# Interface chemistry of a minibinder against a Dabb family protein

The target was a Dabb family protein from Propionibacteriales. The site lay mainly along a helical stretch of its surface and extended onto neighbouring strands.

Target sequence: MTAPHQAQPPLQHIVLLKFPQALTATDDAEMRAMVAGWPDAIGSMDELHFGGDLTGERTRGYQYLMFTVFADADTLASYVAHPAHQEFVAWLDARGCERLAFDYYLDESTRFA

Starting sequence of the 82-residue minibinder: DFLAELRALRTLPLSPEEKRERHESLARRAEADPALRSPRVLYYVYANGGYLYELDPASLSPAERERGREYARAALRYPDYV

The two are predicted to dock like this:
């Protein structure tokens, strides 16, 4: 048996966002600007990608996807607690945004390339 | 407004210890009062708690570090975070 206390594999955290109506260009730009500031303000993410759906037809109304990777659960928890993240959540809530989240570890069972 | 009070703790001219003490009082209020005890309010209570316990981490006891982790874990139980 290998050592049971080896570091956790990285944690993938994906969240899709669904607004009741498509965001205006101004709101879209503001949202993207908030997220663009996270690498400097939070600094805990191994990966951060955020983008809009290209087709509009296959997402059941979800318009955006945020893809993040964290080194472990503690760095995810610090990110969730960070004021920049809290501000973003409040911004989404003010606009009635629904979330759909999906998490798994990035290890040999999930990484095929 | 309760959420405004909670947010203000981050920037008030208080020591980290004073901020945590005030936060504990707010958390007890939110958990006890049905008018405040909604998933949205509790998410922010727990997320803000996790943050406040990361201020000046060198000064924290082991129990205080665990309290901060408990807050951060509690926030993860709500669908609000992204």
């Amino acid at each position: 048996m290998t050592a049971p206390h080896q570091a956790q594999p990285p944690l993938q955290h994906i969240v899709l966002l669904k607004f009741p109506q498509a965001l205006t260009a101004t709101d879209d730009a503001e949202m993207r600007a908030m997220v663009a500031g996270w690498p400097d303000a939070i600094g805990s993410m191994d990966e951060l990608h955020f983008g809009g759906d290209l087709t509009g037809e296959r997402t059941r109304g979800y318009q955006y996807l945020m893809f993040t990777v964290f080194a472990d659960a503690d760095t995810l928890a610090s990110y969730v607690a960070h004021p920049a993240h809290q501000e973003f959540v409040a911004w989404l809530d003010a606009r009635g945004c629904e979330r759909l989240a999906f998490d798994y570890y990035l290890d040999e069972s999930t990484r095929f390339a | 407004d309760f959420l405004a009070e909670l947010r203000a703790l981050r920037t008030l001219p208080l020591s980290p210890e004073e901020k945590r003490e005030r936060h504990e009082s707010l958390a007890r209020r939110a958990e006890a009062d049905p008018a405040l005890r909604s998933p949205r309010v509790l998410y922010y209570v727990y997320a803000n708690g996790g943050y406040l316990y990361e201020l000046d981490p060198a000064s924290l006891s082991p129990a205080e570090r665990e309290r901060g982790r408990e807050y951060a874990r509690a926030a993860l139980r709500y669908p609000d975070y992204v």

The helical part of the site ran from target Ala73 to Asp93, while the strands contributed residues such as target His13, Val15 and Arg99. The binder met this surface with helices 1, 3 and 4 and its C-terminal loop. All structures, and all effects on binding inferred from them, were computed rather than measured.

Each step introduced one or more mutations into the parent sequence, meaning the best design up to that point, and was compared with it. Mutations and unqualified residue names refer to the binder; target residues are identified as such.

## Helices 1 and 3 and the C-terminal loop

In the first step, p.Arg10Val + p.Glu54Gln was swapped into the starting sequence and left predicted binding about the same. Arg10, on helix 1, had rested against target Pro83 and hydrogen-bonded to target Gln86, whereas the short valine made no lasting contact. On helix 3, Gln54 only grazed target Ser78 and Ala81, giving up the glutamate's hydrogen bond to the serine. Tyr43 also lost its hydrogen bond to target His85. These losses were apparently tolerable in this background, but the mutations were not retained.

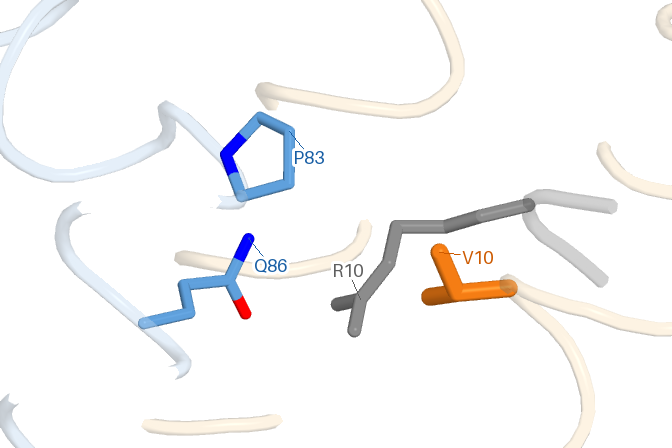
The p.Arg10Val mutation beside target Pro83 and Gln86, with the old side chain in gray, the new one in orange and target residues in blue. Each close-up shows one of several predicted models, with close polar atoms joined by dashes; the description keeps to bonds found in a majority of the models.

All told, the p.Asn48Leu variant was predicted to bind the target far more weakly. Asn48, on helix 3, had only brushed target Gln86, yet with leucine the binder could not be placed reliably on the target. So marginal a contact did not explain the loss, although the position may have needed a polar side chain. Asn48 was kept.

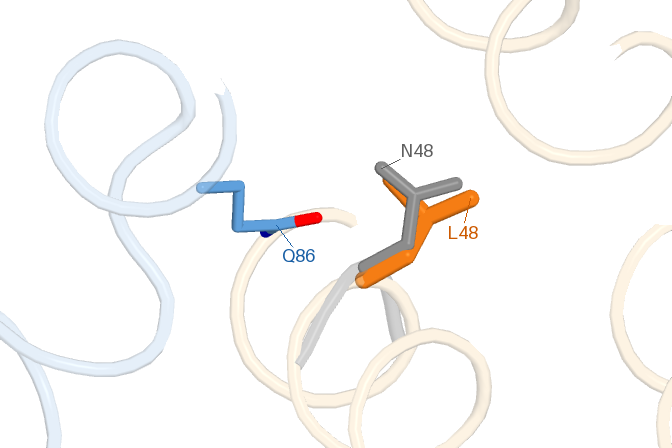
The p.Asn48Leu mutation near target Gln86.

Under p.Tyr81Leu, interaction with the target was expected to be strongly favoured. In the C-terminal loop, Tyr81 had lain against target His13 and Val80, and leucine kept only the valine contact. Helix 3 adjusted as well: Tyr43 shifted its packing from target Val80 to target His85 and Gln86, and Ala47 reached target Ala81, although Arg40 and Tyr44 lost some packing. The smaller residue may have let Tyr43 settle more favourably. This variant became the parent sequence.

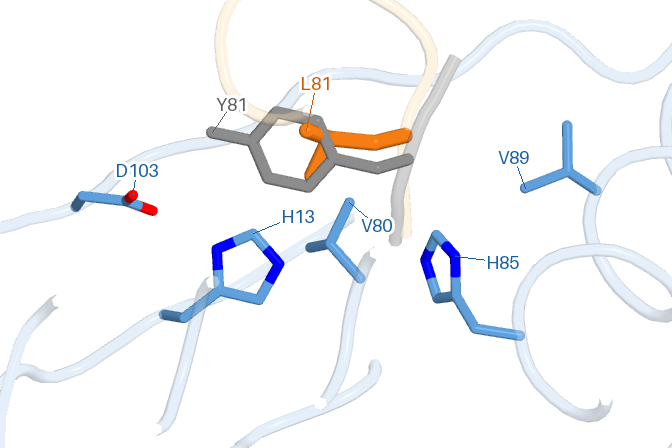
The p.Tyr81Leu mutation among target His13, Val80, His85, Val89 and Asp103.

## Helix 4 and the neighbouring helices

Introduced into the parent sequence, p.His23Phe + p.Asn48Leu + p.Glu54Gln + p.Ala72Leu severely impaired modelled binding. Beforehand, His23 on helix 2 had made no persistent target contact, Asn48 had skimmed target Gln86, Glu54 had hydrogen-bonded to target Ser78, and Ala72 on helix 4 had sat against target Ala77. No dependable complex emerged afterwards, and the variant was discarded. Leu48 had produced the same result alone and was a plausible cause, leaving the other effects unresolved.

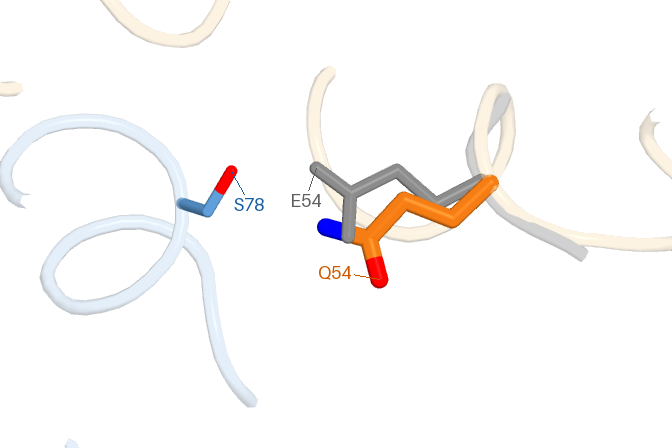
The p.Glu54Gln mutation near target Ser78, with the variant laid onto the earlier design's pose.

Overall, the p.Ala72Arg + p.Arg73His variant was predicted to bind more strongly. Where alanine had reached only target Ala77, the long Arg72 side chain extended across target Ala77, Ser78 and Ala81. His73 exchanged the former salt bridge with target Asp74 for a hydrogen bond, and added packing against target Ala73 and Ala77. Broader coverage of these small residues probably helped, although neither mutation was tested alone. Both were carried forward.

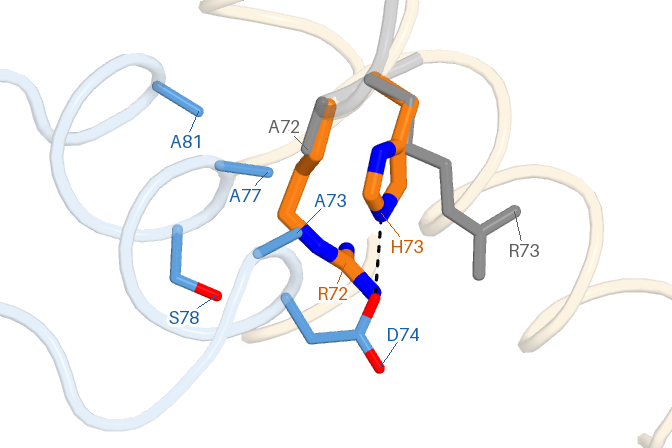
The p.Ala72Arg + p.Arg73His mutations facing target Ala73, Asp74, Ala77, Ser78 and Ala81.

## The surroundings of target Pro83, His85 and Gln86

With p.Arg10Tyr + p.Leu81Tyr, the computed interaction was strongly disfavoured. Tyr10 reproduced the arginine's packing against target Pro83 and its hydrogen bond to target Gln86, while Tyr81 regained target His13 alongside target Val80. Tyr43, however, returned to packing against that valine and lost the hydrogen bonds it had made in the parent sequence to the target Val80 backbone and target His85. This suggested that the larger residue at position 81 had disturbed Tyr43 in this background. The pair was not adopted.

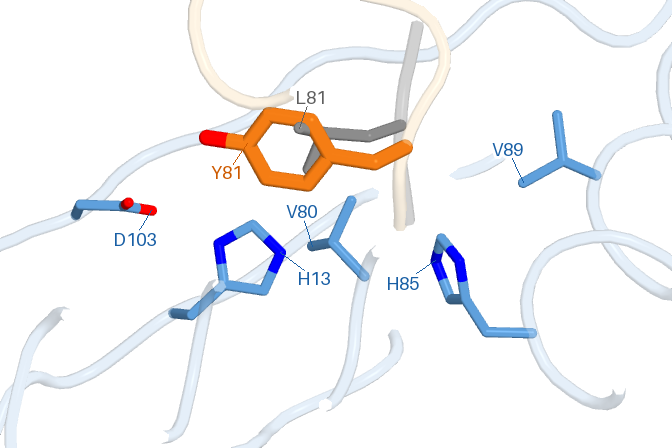
The p.Leu81Tyr mutation among target His13, Val80, His85, Val89 and Asp103.

Swapped into the parent sequence, p.Arg10Tyr + p.Asn48Gln did not appreciably alter predicted binding. Tyr10 again took over the contacts with target Pro83 and Gln86, consistent with tyrosine offering, like arginine, a packing surface and a polar tip. Gln48 remained as peripheral to target Gln86 as asparagine had been. The parent sequence stood.

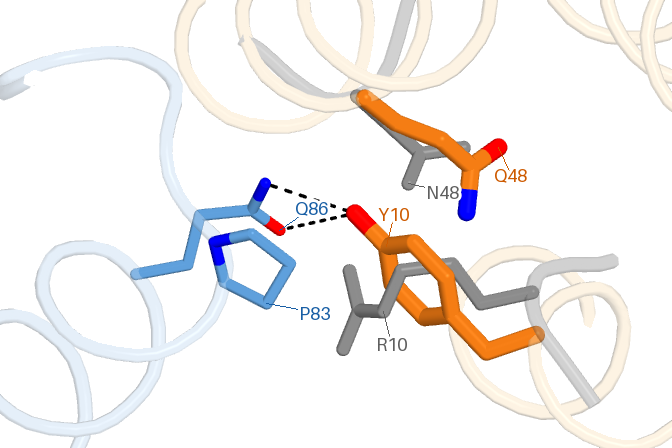
The p.Arg10Tyr + p.Asn48Gln mutations beside target Pro83 and Gln86.

Taken alone, p.Asn48Gln gave a variant expected to bind much as before. Either amide made only glancing contact with target Gln86. Set against the leucine result, this suggested that polarity mattered more here than length, and comparison with the preceding step implied that Tyr10 had been roughly neutral too. The mutation was not taken up at this step.

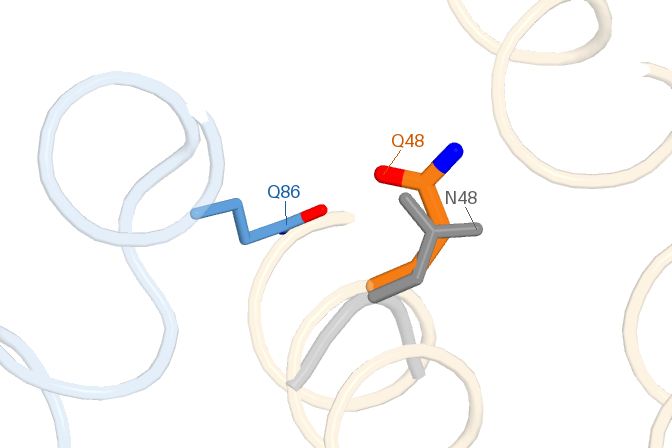
The p.Asn48Gln mutation near target Gln86.

Under p.Leu42Arg, the modelled interaction was essentially unaffected. Neither leucine nor arginine at this helix 3 position engaged the target consistently, which probably explained why a charge could replace a hydrophobic group without evident cost. The parent sequence was left unchanged.

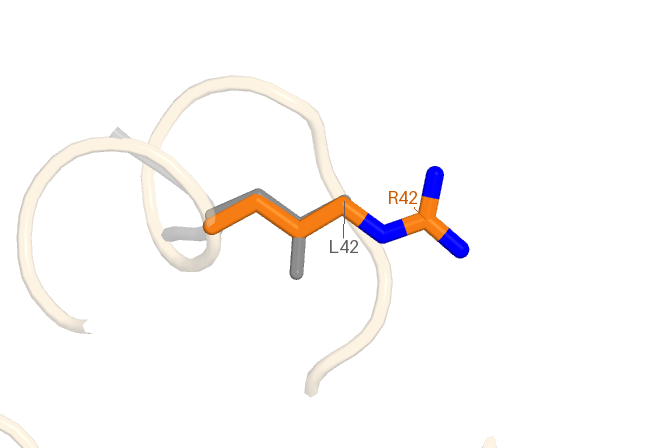
The p.Leu42Arg mutation, with no target residue close enough to be drawn.

Placed in the parent sequence, p.Tyr51Trp made little difference to predicted binding. Both aromatic side chains leaned from helix 3 onto target His82 and Pro83. Flat rings commonly pack well against proline and histidine, but the larger indole found no additional partner. Tyr51 was retained.

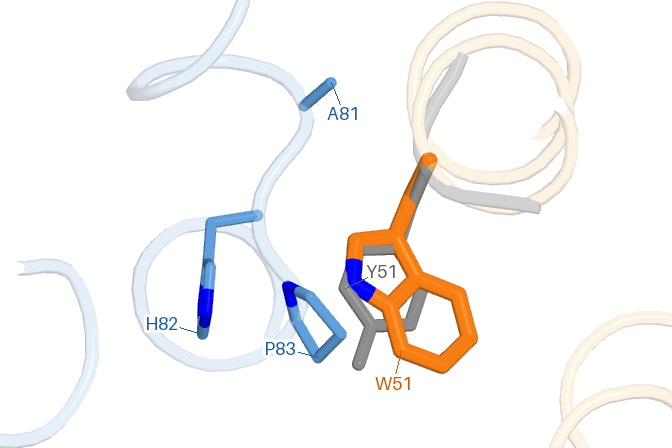
The p.Tyr51Trp mutation beside target Ala81, His82 and Pro83.

All told, the p.Tyr43Ile + p.Asn48Gln variant was computed to bind far more weakly. Tyr43 had hydrogen-bonded to the target Val80 backbone and target His85 while packing against target His85, Gln86 and Val89; Asn48 had been marginal. The variant had no trustworthy binding orientation and was dropped. Because Gln48 alone had been tolerated, the likely cause was isoleucine, which lacks both the reach of the ring and its hydroxyl group.

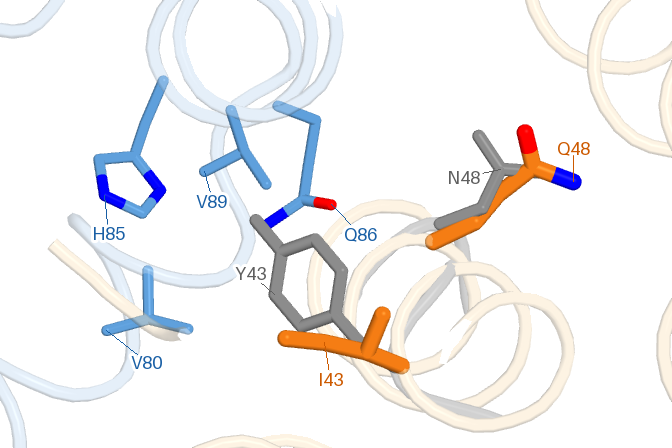
The p.Tyr43Ile + p.Asn48Gln mutations with target Val80, His85, Gln86 and Val89.

## The surroundings of target Ala77, Val80 and Ala81

Under p.Asn48Leu + p.Arg72Leu, interaction was predicted to be heavily disfavoured. Leu48 still only skimmed target Gln86, while Leu72 kept target Ala77 but gave up target Ser78 and Ala81. Elsewhere, Arg10 lost its hydrogen bond to target Gln86, and Tyr43 and His73 lost packing against target His85 and Ala73, respectively. Reduced coverage by helix 4 may have contributed, but could not be separated from the effect of Leu48. Neither mutation was kept.

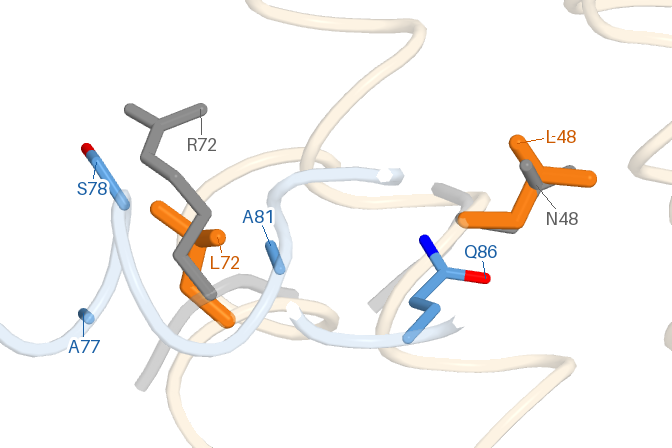
The p.Asn48Leu + p.Arg72Leu mutations with target Ala77, Ser78, Ala81 and Gln86.

Swapped into the parent sequence, p.Arg72Glu + p.Leu81Tyr impaired predicted binding. The shorter Glu72 reached target Ala77 and Ser78 but no longer target Ala81. Tyr81 added contact with target His13, and Tyr43 again lost its hydrogen bonds to the target Val80 backbone and target His85. Either the diminished reach or this rearrangement could have been responsible, and a hydrogen bond gained between Tyr44 and target Asp93 apparently did not compensate. The variant was set aside.

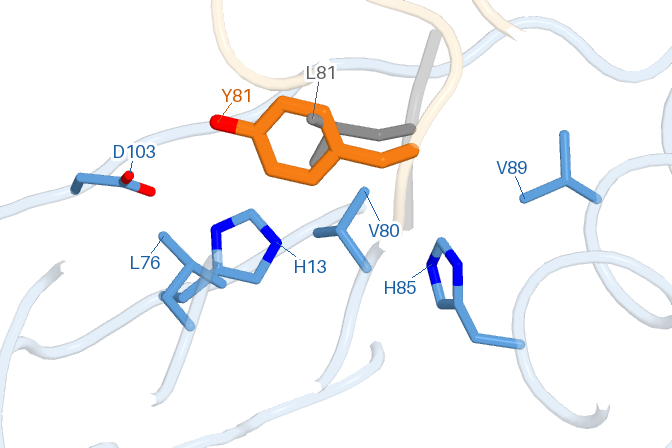
The p.Leu81Tyr mutation among target His13, Leu76, Val80, His85, Val89 and Asp103.

On balance, the p.Ala75Ile + p.Leu81Phe variant was expected to bind much more weakly. On helix 4, Ala75 had scarcely reached target Val80, whereas isoleucine pressed against target Val80 and Ala81. Phe81, like tyrosine, contacted target His13 as well as target Val80. Meanwhile, Tyr43 lost its hydrogen bond to the target Val80 backbone and its packing against target His85 and Gln86. The added hydrophobic bulk may have crowded Tyr43, though the two mutations were not separated. The parent sequence was retained.

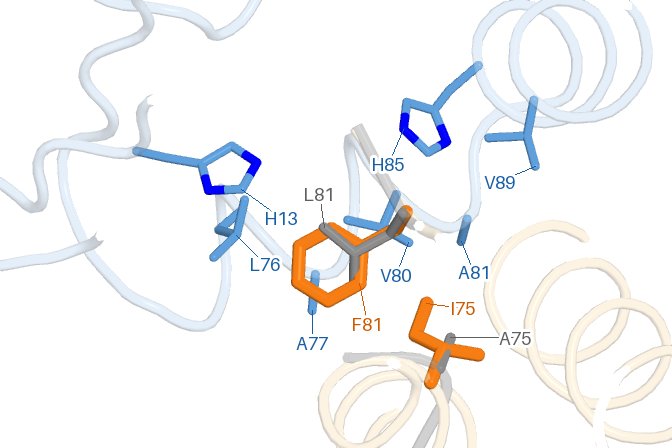
The p.Ala75Ile + p.Leu81Phe mutations among target His13, Leu76, Ala77, Val80, Ala81, His85 and Val89.

With p.Arg10Tyr + p.Leu42Arg + p.Asn48Gln + p.Leu81Tyr, the modelled interaction was favoured. Tyr10 preserved the contacts with target Pro83 and Gln86, Arg42 had no stable target partner, Gln48 stayed peripheral, and Tyr81 lay against target His13 and Val80. This time Tyr43 kept its hydrogen bonds, despite losing its packing against target His85.

The variant differed from the unfavourable p.Arg10Tyr + p.Leu81Tyr pair only by Arg42 and Gln48, each about neutral alone. One or both may have helped helix 3 accommodate Tyr81, but their contacts did not show how. All four mutations entered the parent sequence.

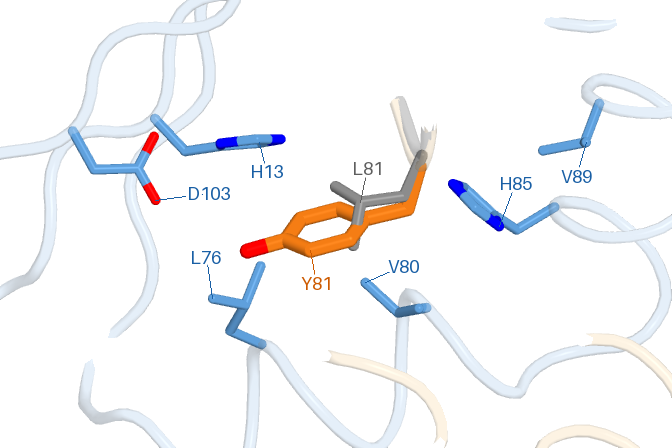
The p.Leu81Tyr mutation with target His13, Leu76, Val80, His85, Val89 and Asp103.

## The helix 3 face and the adjoining loop

Introduced into the parent sequence, p.Gly50Tyr + p.Asp80Glu greatly impaired computed binding. Gly50, on helix 3, had hardly met target Ala81, whereas tyrosine covered target Ala77 and Ala81. In the loop, Glu80 preserved the backbone hydrogen bond to target Arg99. Tyr43 exchanged its hydrogen bond to target His85 for one to target Gln86, while Tyr10 lost its own bond to that glutamine. A ring in place of glycine may have displaced the helix, although a contribution from Glu80 could not be excluded. The variant was discarded.

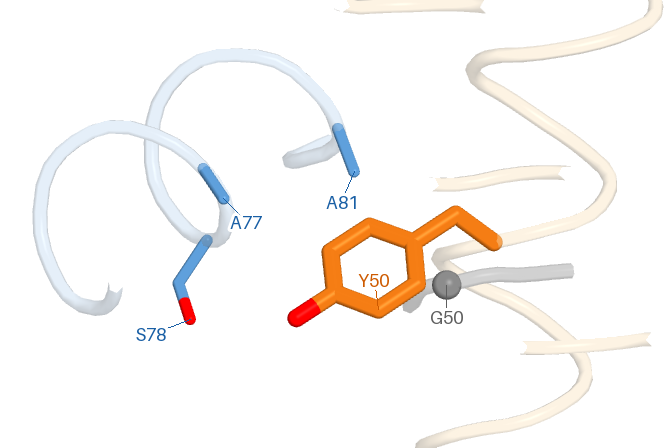
The p.Gly50Tyr mutation facing target Ala77, Ser78 and Ala81.

All told, the p.Tyr44Lys + p.Glu54Gln variant was predicted to bind far more weakly. Tyr44 had rested on target Gln86 and hydrogen-bonded to the target Ala90 backbone, but the flexible lysine only grazed target Val89, Ala90 and Asp93, forming no salt bridge. Gln54 kept the hydrogen bond to target Ser78, whereas Tyr43 lost those to target Val80 and His85. Since Gln54 had been tolerated in the first step, loss of the Tyr44 ring was the likelier cause, though it was not isolated. Neither mutation was retained.

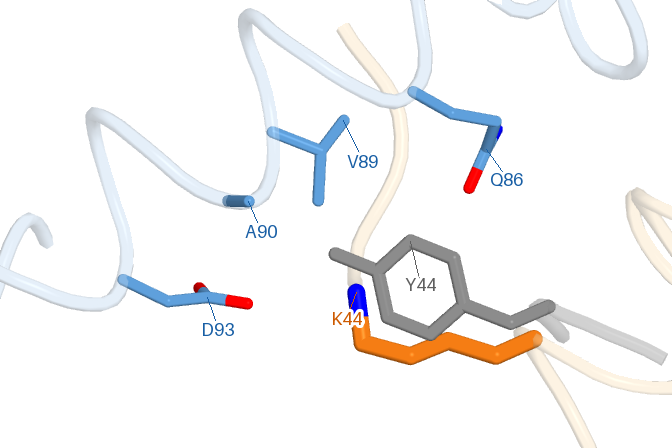
The p.Tyr44Lys mutation near target Gln86, Val89, Ala90 and Asp93.

## The interface as a whole

The best design overall carried p.Arg10Tyr + p.Leu42Arg + p.Asn48Gln + p.Ala72Arg + p.Arg73His, with position 81 restored to tyrosine. Its predicted binding was far better than that of the starting sequence, and its interface was modelled with confidence.

Final sequence: DFLAELRALYTLPLSPEEKRERHESLARRAEADPALRSPRVRYYVYAQGGYLYELDPASLSPAERERGREYRHAALRYPDYV

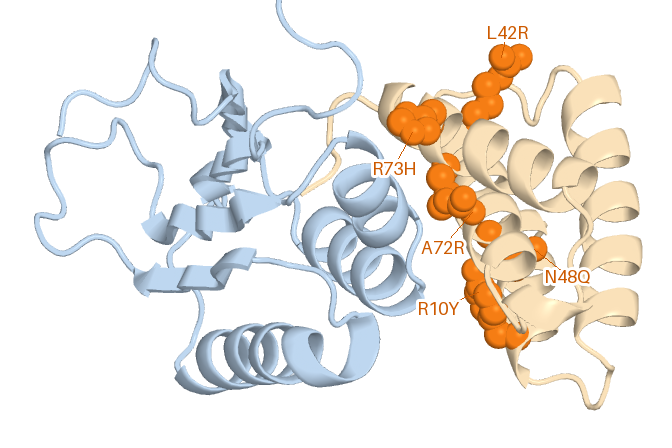
The whole final complex, with the target in pale blue, the binder in pale orange and side chains differing from the start as orange spheres.

The predictions favoured an aromatic face on helix 3. Tyr43 hydrogen-bonded to the target Val80 backbone and target His85, Tyr44 reached the target Ala90 backbone, and either tyrosine or tryptophan at position 51 covered target His82 and Pro83. On helix 4, they favoured the long Arg72 together with His73, spread over the small residues between target Ala73 and Ala81. Position 10 accepted arginine or tyrosine. Position 81 suited leucine, with tyrosine improving on it only in the company of Tyr10, Arg42 and Gln48.

Several unmutated residues completed the modelled interface, although their importance was not tested. Arg40 and Arg69 formed salt bridges with target Asp93 and Asp74, respectively, and binder Leu76 met target Leu76, Ala77 and Val80. The terminal Val82 nestled against target Val15, Met66 and Phe88, with its backbone hydrogen-bonded to target His13, Tyr79 and His85.

The predictions disfavoured leucine in place of a polar amide at position 48, as well as variants that removed the ring at position 43 or 44, shortened Arg72, or added bulk at position 50 or 75, though only Leu48 was examined alone. In general, they favoured wider coverage of the target's helical surface provided that Tyr43 kept its place and its hydrogen bonds.